# A nanobody against a HicB antitoxin

The site on this type II toxin-antitoxin HicB family antitoxin, from a Tissierellia bacterium, mixes exposed carboxylates with hydrophobic patches. A binder must cover the greasy surface without stripping water from charges it cannot satisfy. Every structure and binding outcome here comes from computation rather than experiment.

Target: MKNRYIYPAIIKIVDEIYDVSFPDLNNCFTFGENLEDALDSANDVLSLCLYDMEKDDKNIPDASMLQDLNLDEDESVAWINVWMVPVRDKMENRSIKKTVTIPKWINDIGVENNLNFSQILQAAIKEKFDINTRN

Starting nanobody: QVQLVESGGGLVQAGGSLRLSCAASRSLGAYYVVGWYRQAPGKQRELVADITHSGSTNYADSVKGRFTIARDNAKNTAYLQMNSLKPEDTAVYYCNAQPLFRDGDQLWGQGTQVTVSS

Here is the predicted structure of the unmutated complex.
Amino acid sequence: MKNRYIYPAIIKIVDEIYDVSFPDLNNCFTFGENLEDALDSANDVLSLCLYDMEKDDKNIPDASMLQDLNLDEDESVAWINVWMVPVRDKMENRSIKKTVTIPKWINDIGVENNLNFSQILQAAIKEKFDINTRN
Amino acid sequence: QVQLVESGGGLVQAGGSLRLSCAASRSLGAYYVVGWYRQAPGKQRELVADITHSGSTNYADSVKGRFTIARDNAKNTAYLQMNSLKPEDTAVYYCNAQPLFRDGDQLWGQGTQVTVSS
């Protein structure tokens, strides 16, 4: 499993928005309000596309070379470099939002004592399934 | 600029159904999470449901089993099917879209009123 990838991104400006797509990767696209935003978004989406392909054990295509790209006259190319180690770590540890309903009196106890409801919920789940504490 | 437009709200009797739509003015990035929030008078805006680009869904406890979120990426549209509606579901419903890694770049619709009568 590779830790670094470089792929060409095709950039096109439509109505002052910078559209970004990756010709080598299915459904890997984004946009930005300016070039810097578009390049930052391109890095993020490439990282996520590759993470999903790794997780699903898909064959990751080789990157196209410049001479293999069929650019329209209003398109340009940027070479996006991603480092997958921090991406994998972020995805394995990311938080998921949950909306819960609790009785007002229970909520008021938590608020009055400045409890972190997220940490309480996590601790309760770990205790229920005898999961040892980890940092 | 990119806009989200909600539709499908209205007045409905308890036990009834509504289907909300949220259309984006253009395609969003591949890793946008699209969802619905609601705000009743005097209450804070709360997440109702969201759905990732890959179809993974997340629901508030109060709506599980009654509401279903779906998205049609070809039409840049997300849907919230609301069944078995209760007066407690009365609120303004807001469509939201945000990139998975970039919390500050949220898009919001203007809201659609849902009113559930007894």
């Amino acid at each position: 499993m590779k830790n670094r990838y470089i792929y060409p991104a095709i950039i096109k400006i439509v109505d002052e928005i910078y559209d970004v797509s990756f010709p080598d990767l299915n459904n890997c696209f984004t946009f930005g309000e300016n070039l810097e935003d578009a390049l930052d978004s391109a890095n993020d989406v490439l990282s996520l596309c590759l993470y999903d392909m790794e997780k699903d054990d898909k064959n990751i295509p080789d990157a196209s070379m410049l001479q293999d790209l069929n650019l329209d006259e209003d398109e340009s190319v940027a070479w996006i470099n991603v480092w997958m180690v921090p991406v994998r770590d972020k995805m394995e540890n990311r938080s998921i939002k949950k909306t819960v309903t609790i009785p007002k009196w229970i909520n008021d106890i938590g608020v009055e004592n400045n409890l972190n409801f997220s940490q309480i919920l996590q601790a309760a789940i770990k205790e229920k399934f005898d999961i040892n504490t980890r940092n | 600029q990119v806009q989200l437009v909600e539709s499908g709200g209205g007045l409905v009797q308890a036990g009834g159904s509504l289907r909300l739509s949220c259309a984006a003015s253009r395609s969003l990035g591949a890793y946008y999470v699209v969802g619905w929030y609601r705000q009743a008078p005097g209450k804070q805006r709360e997440l109702v449901a969201d759905i990732t680009h890959s179809g993974s869904t997340n629901y508030a406890d109060s709506v599980k089993g009654r509401f279903t979120i779906a998205r049609d990426n070809a039409k840049n549209t997300a849907y919230l099917q609301m069944n078995s509606l209760k007066p407690e579901d009365t609120a303004v419903y807001y469509c939201n879209a945000q990139p998975l890694f970039r919390d500050g770049d949220q898009l919001w619709g203007q809201g659609t009123q849902v009113t559930v009568s007894s």

Numbering runs sequentially along each chain, not by an antibody scheme.

## CDR3 and the target's helices

The first mutant is Arg102Lys. Predicted verdict: a greatly impaired binder. Arg102 forms a salt bridge with target Asp37, hydrogen-bonds to Ser41 and rests on Asp44. With lysine, no reliable pose emerges. In this setting, a single amine probably cannot replace the branched guanidinium group.

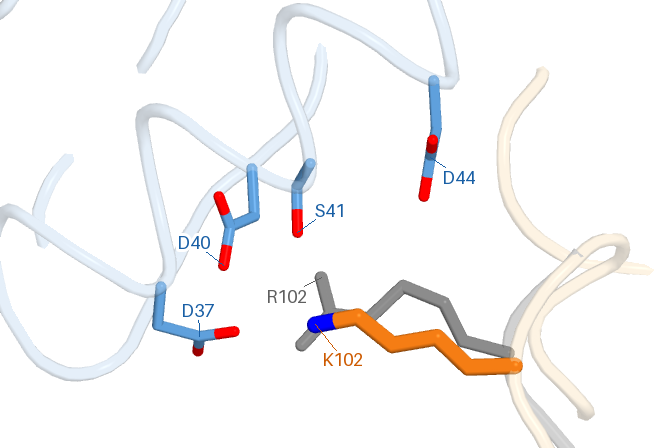
Arg102Lys near target Asp37, Asp40, Ser41 and Asp44, with the old side chain gray, the new one orange and the target blue. Each close-up shows one of several predicted models, with close polar atoms joined by dashes; the text follows the consensus of the predictions, so the two can differ.

For Phe101Tyr, predicted binding is level with the start. Phe101 lies against target Asp44, Leu48, Lys90 and Met91. Tyrosine keeps the first two, while framework hydrogen bonds to target Lys97 and Thr99 vanish at little apparent cost. Phenylalanine stays.

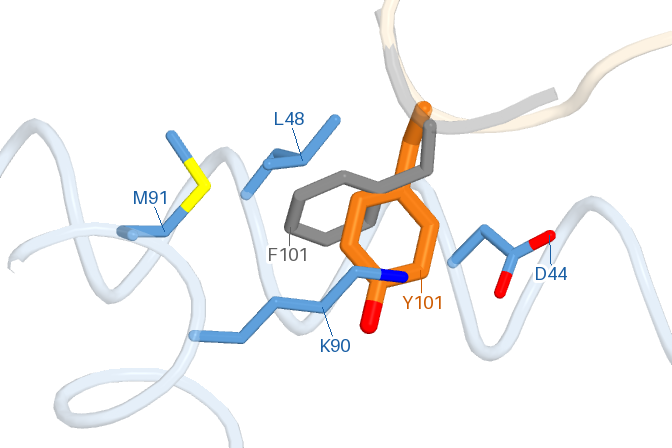
Phe101Tyr beside target Asp44, Leu48, Lys90 and Met91.

## CDR1 and the neighbouring CDR3 arginine

I'd call Tyr31Leu a predicted loser. Tyr31 packs against target Val45, Leu48, Cys49 and Asp52, hydrogen-bonding to Asp52 and the Leu48 backbone. Leucine, shorter and without a hydroxyl, makes no lasting contact. The nanobody shifts, losing its salt bridge to target Asp19 and backbone bond to Phe29.

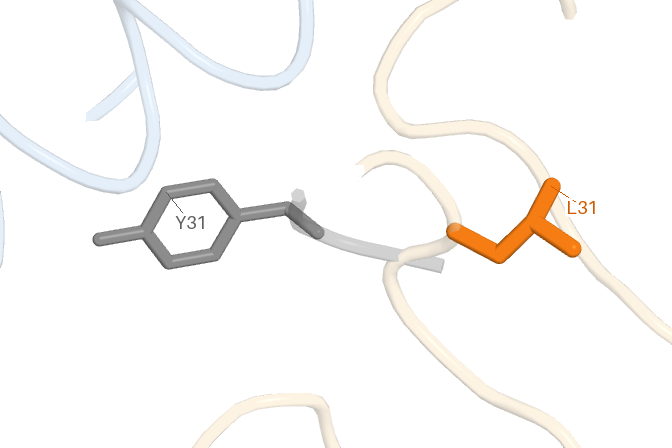
Tyr31Leu, with the old binder overlaid on the new pose and no target residue near enough to draw.

Tyr32Phe yields an equivalent binder in the prediction. Tyr32 touches target Phe31, whereas phenylalanine, in a different pose, meets Leu48, Lys90, Met91 and Arg94. A new set of neighbours need not be a better one, and tyrosine stays.

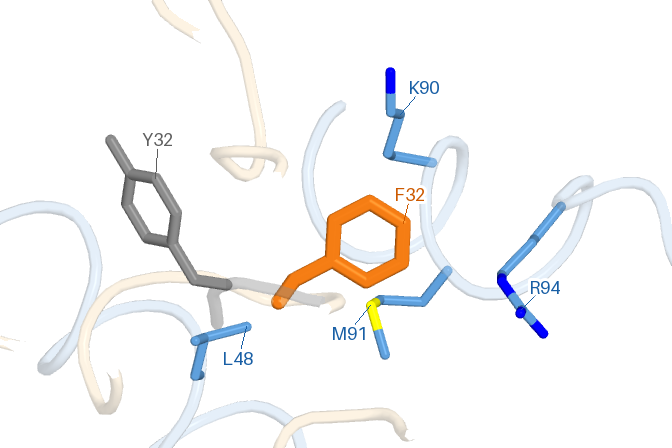
Tyr32Phe, overlaid on the new pose, beside target Leu48, Lys90, Met91 and Arg94.

With Arg102His, the computed result is a loss of binding. No dependable pose replaces arginine's hold on target Asp37 and Ser41. Histidine is shorter and mostly neutral, so it is probably a poor stand-in for that salt bridge.

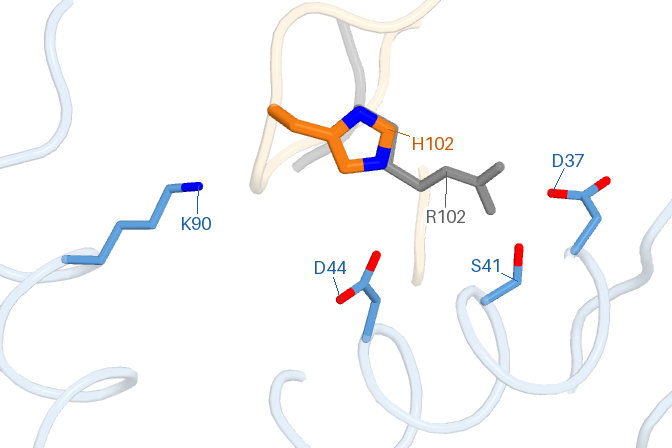
Arg102His near target Asp37, Ser41, Asp44 and Lys90.

Tyr32Ile is a loser by prediction. The ring that touches target Phe31 is gone, and the model finds no trustworthy placement. Since phenylalanine is tolerated, a flat ring seems to matter more than hydrophobicity alone.

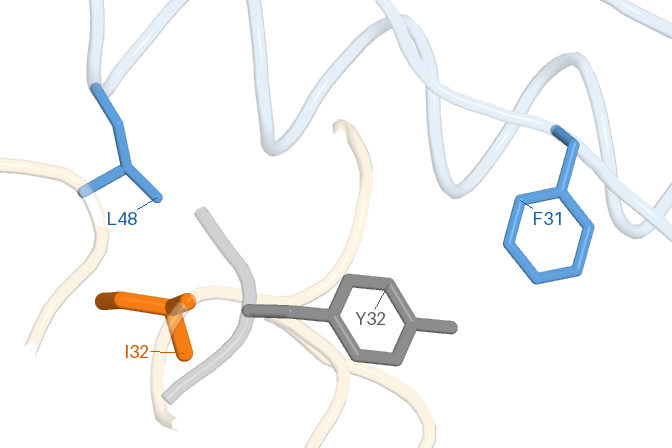
Tyr32Ile, laid onto the earlier pose, near target Phe31 and Leu48.

Next comes Ser27Asn + Tyr31Met + Arg102Lys. Computed verdict: equivalent, so the start remains the best design so far. The pose changes. Where serine grazes target Phe31, Asn27 hydrogen-bonds to Thr30 and the Phe29 backbone. Met31 only brushes target Leu48, and Lys102 pairs with Asp40 instead of Asp37. Lysine's effect evidently depends on its company.

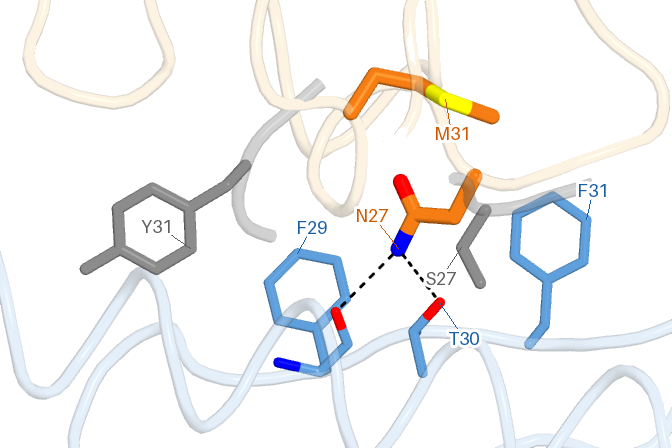
Tyr31Met and Ser27Asn, overlaid on the new pose, near target Phe29, Thr30 and Phe31.

For Arg26Lys + Ala30Phe + Tyr31Trp, predicted binding falls steeply. No credible pose remains to replace Arg26's salt bridge with target Asp19, Ala30's backbone bond to Phe29, or Tyr31's packing. Two larger rings may crowd the loop, but no single substitution can be blamed.

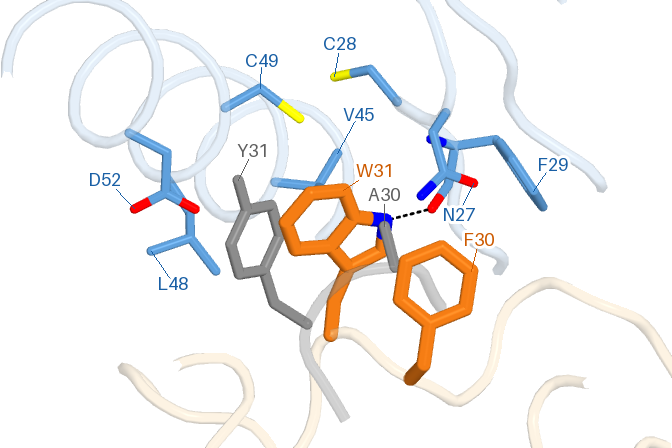
Tyr31Trp and Ala30Phe near target Phe29, Val45, Leu48 and Asp52.

I'd count Tyr31Arg as a predicted loser. Arginine might seem suited to nearby target Asp52, yet no convincing pose forms. Perhaps a long, charged chain fits poorly against target Val45 and Leu48, where the ring sits.

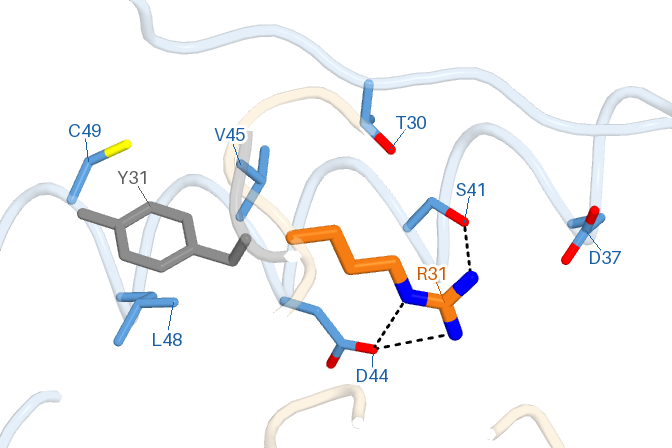
Tyr31Arg near target Asp44, Val45, Leu48 and Cys49.

## The target's strands and the adjoining acidic helix

Arg26His gives an improved binder in the model and becomes the best design so far. The salt bridge to target Asp19 becomes a hydrogen bond, and the ring packs against Ile17 and Phe31. Imidazole plausibly suits this mixed surface by doing both jobs. The gain comes despite lost framework bonds to target Thr99.

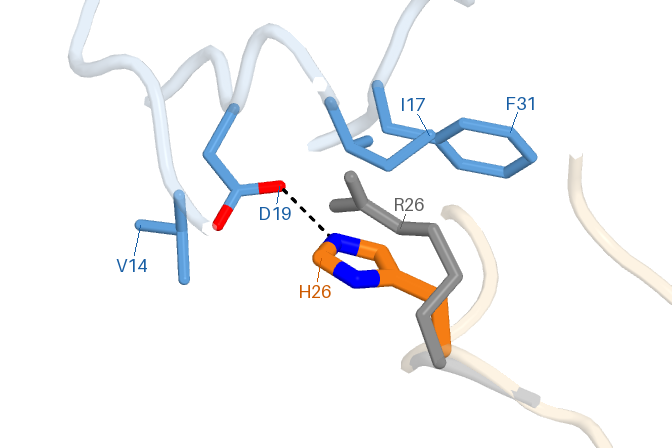
Arg26His, overlaid on the new pose, beside target Val14, Ile17, Asp19 and Phe31.

Adding Tyr31His leaves predicted binding at parity. Histidine keeps only target Val45 from tyrosine's contacts, and binder Phe101 leaves target Leu48, while a framework bond to Thr99 returns. Tyrosine stays, though its bond to target Asp52 looks dispensable.

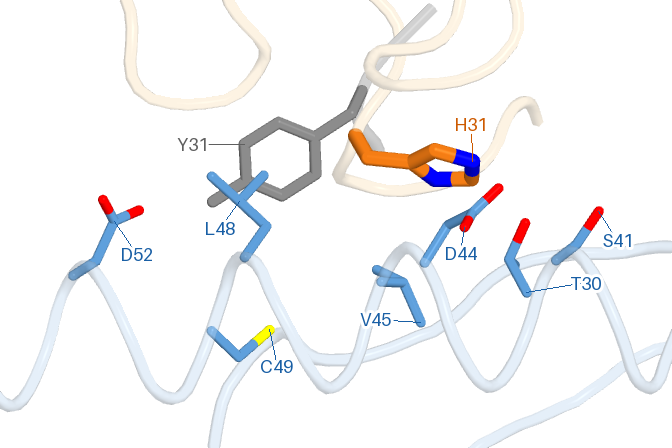
Tyr31His near target Val45, Leu48, Cys49 and Asp52.

I'd call Asp105His a predicted winner, and it joins His26 in the best design so far. Asp105 sits close to target Asp37, like charge against like. Histidine makes only glancing contact there, so relief of repulsion is the likeliest explanation.

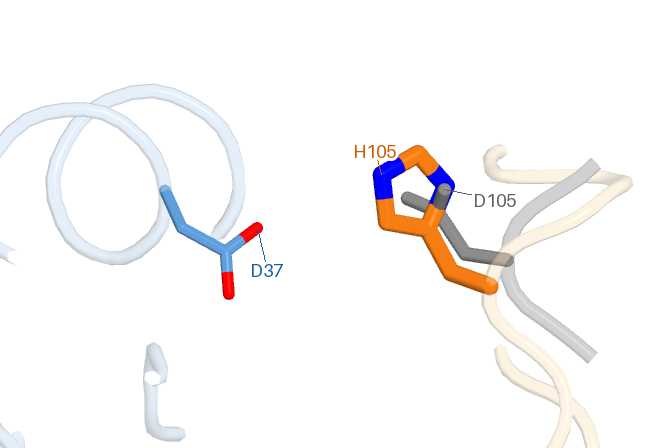
Asp105His beside target Asp37.

## Both loops against the target

Now take Tyr31Asn + Leu100Phe + Arg102Lys. Predicted verdict: improved, and all three carry forward. Asn31 leaves tyrosine's site to hydrogen-bond with target Thr30, Ser41 and Asp44. Phe100 keeps leucine's contact with target Leu48 and adds Met91. Lys102 gives up arginine's salt bridges to target Asp37 and Asp44.

The backbones of binder residues 100 to 102 now all hydrogen-bond to target Asp44. Backbone NH groups can cradle a carboxylate, which may be why arginine is no longer needed. This mutant alone cannot divide the credit.

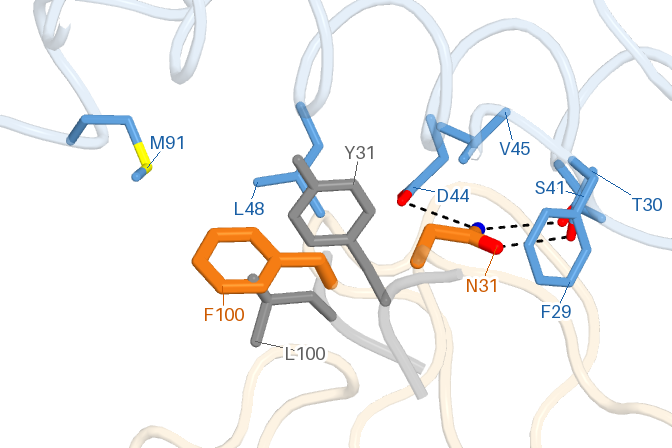
Tyr31Asn and Leu100Phe near target Thr30, Ser41, Asp44, Leu48 and Met91.

For His26Arg + Ala30Pro + His105Gly, the result is a large predicted loss. Arg26 regains the salt bridge to target Asp19 but misses Ile17. Pro30 still packs against target Phe29 but, lacking a backbone NH, loses alanine's hydrogen bond. Gly105 gives up the contacts histidine now makes with target Glu33 and Asp37. Any of these could contribute, and new Lys102 bonds to target Asp37 and Ser41 do not compensate.

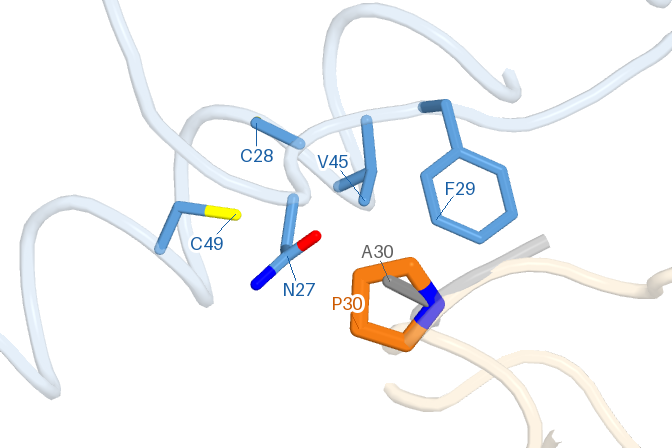
Ala30Pro near target Asn27, Cys28, Phe29, Val45 and Cys49.

By prediction, Asn31Tyr is a heavy loser. Tyrosine returns to its old site, from target Val45 to Asp52, but asparagine's three hydrogen bonds go, as does Phe100's backbone bond to target Asp44. This isolates Asn31 as important in this background, probably because it helps both loops settle around that carboxylate.

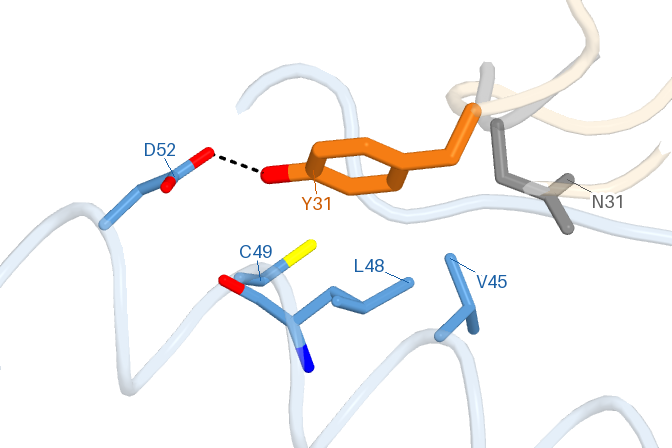
Asn31Tyr, overlaid on the new pose, beside target Val45, Leu48, Cys49 and Asp52.

## What the target asks of a binder

The best design overall is Arg26His + Tyr31Asn + Leu100Phe + Arg102Lys + Asp105His. It has a confidently modelled interface and is predicted to bind far better than the start.

Final nanobody: QVQLVESGGGLVQAGGSLRLSCAASHSLGANYVVGWYRQAPGKQRELVADITHSGSTNYADSVKGRFTIARDNAKNTAYLQMNSLKPEDTAVYYCNAQPFFKDGHQLWGQGTQVTVSS

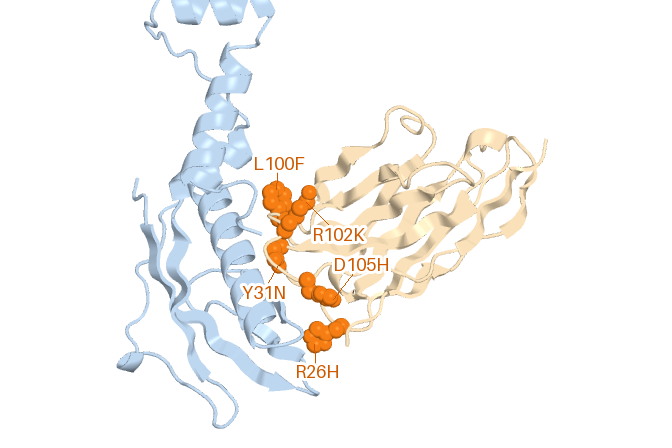
The final complex, with the target pale blue, the binder pale orange and the substituted side chains as orange spheres.

The predictions favor surrounding target Asp44 with hydrogen bonds, from a small amide at binder position 31 and the backbone of 100 to 103. Beside these, phenylalanines at 100 and 101 cover target Leu48 and Met91. At the strands, they favor histidine at 26 to span target Asp19, Ile17 and Phe31, alanine at 30 with its backbone bonded to Phe29, and an aromatic ring at 32. Histidine at 105 suits the surface at target Glu33 and Asp37.

They disfavor aspartate at 105, isoleucine at 32, and leucine or arginine at 31. Proline or a large ring at 30 is suspect, though each is seen only in combination. Context matters: in the starting design, position 102 prefers arginine and Tyr31 serves well, but in the final arrangement lysine is accommodated and Tyr31 should be avoided.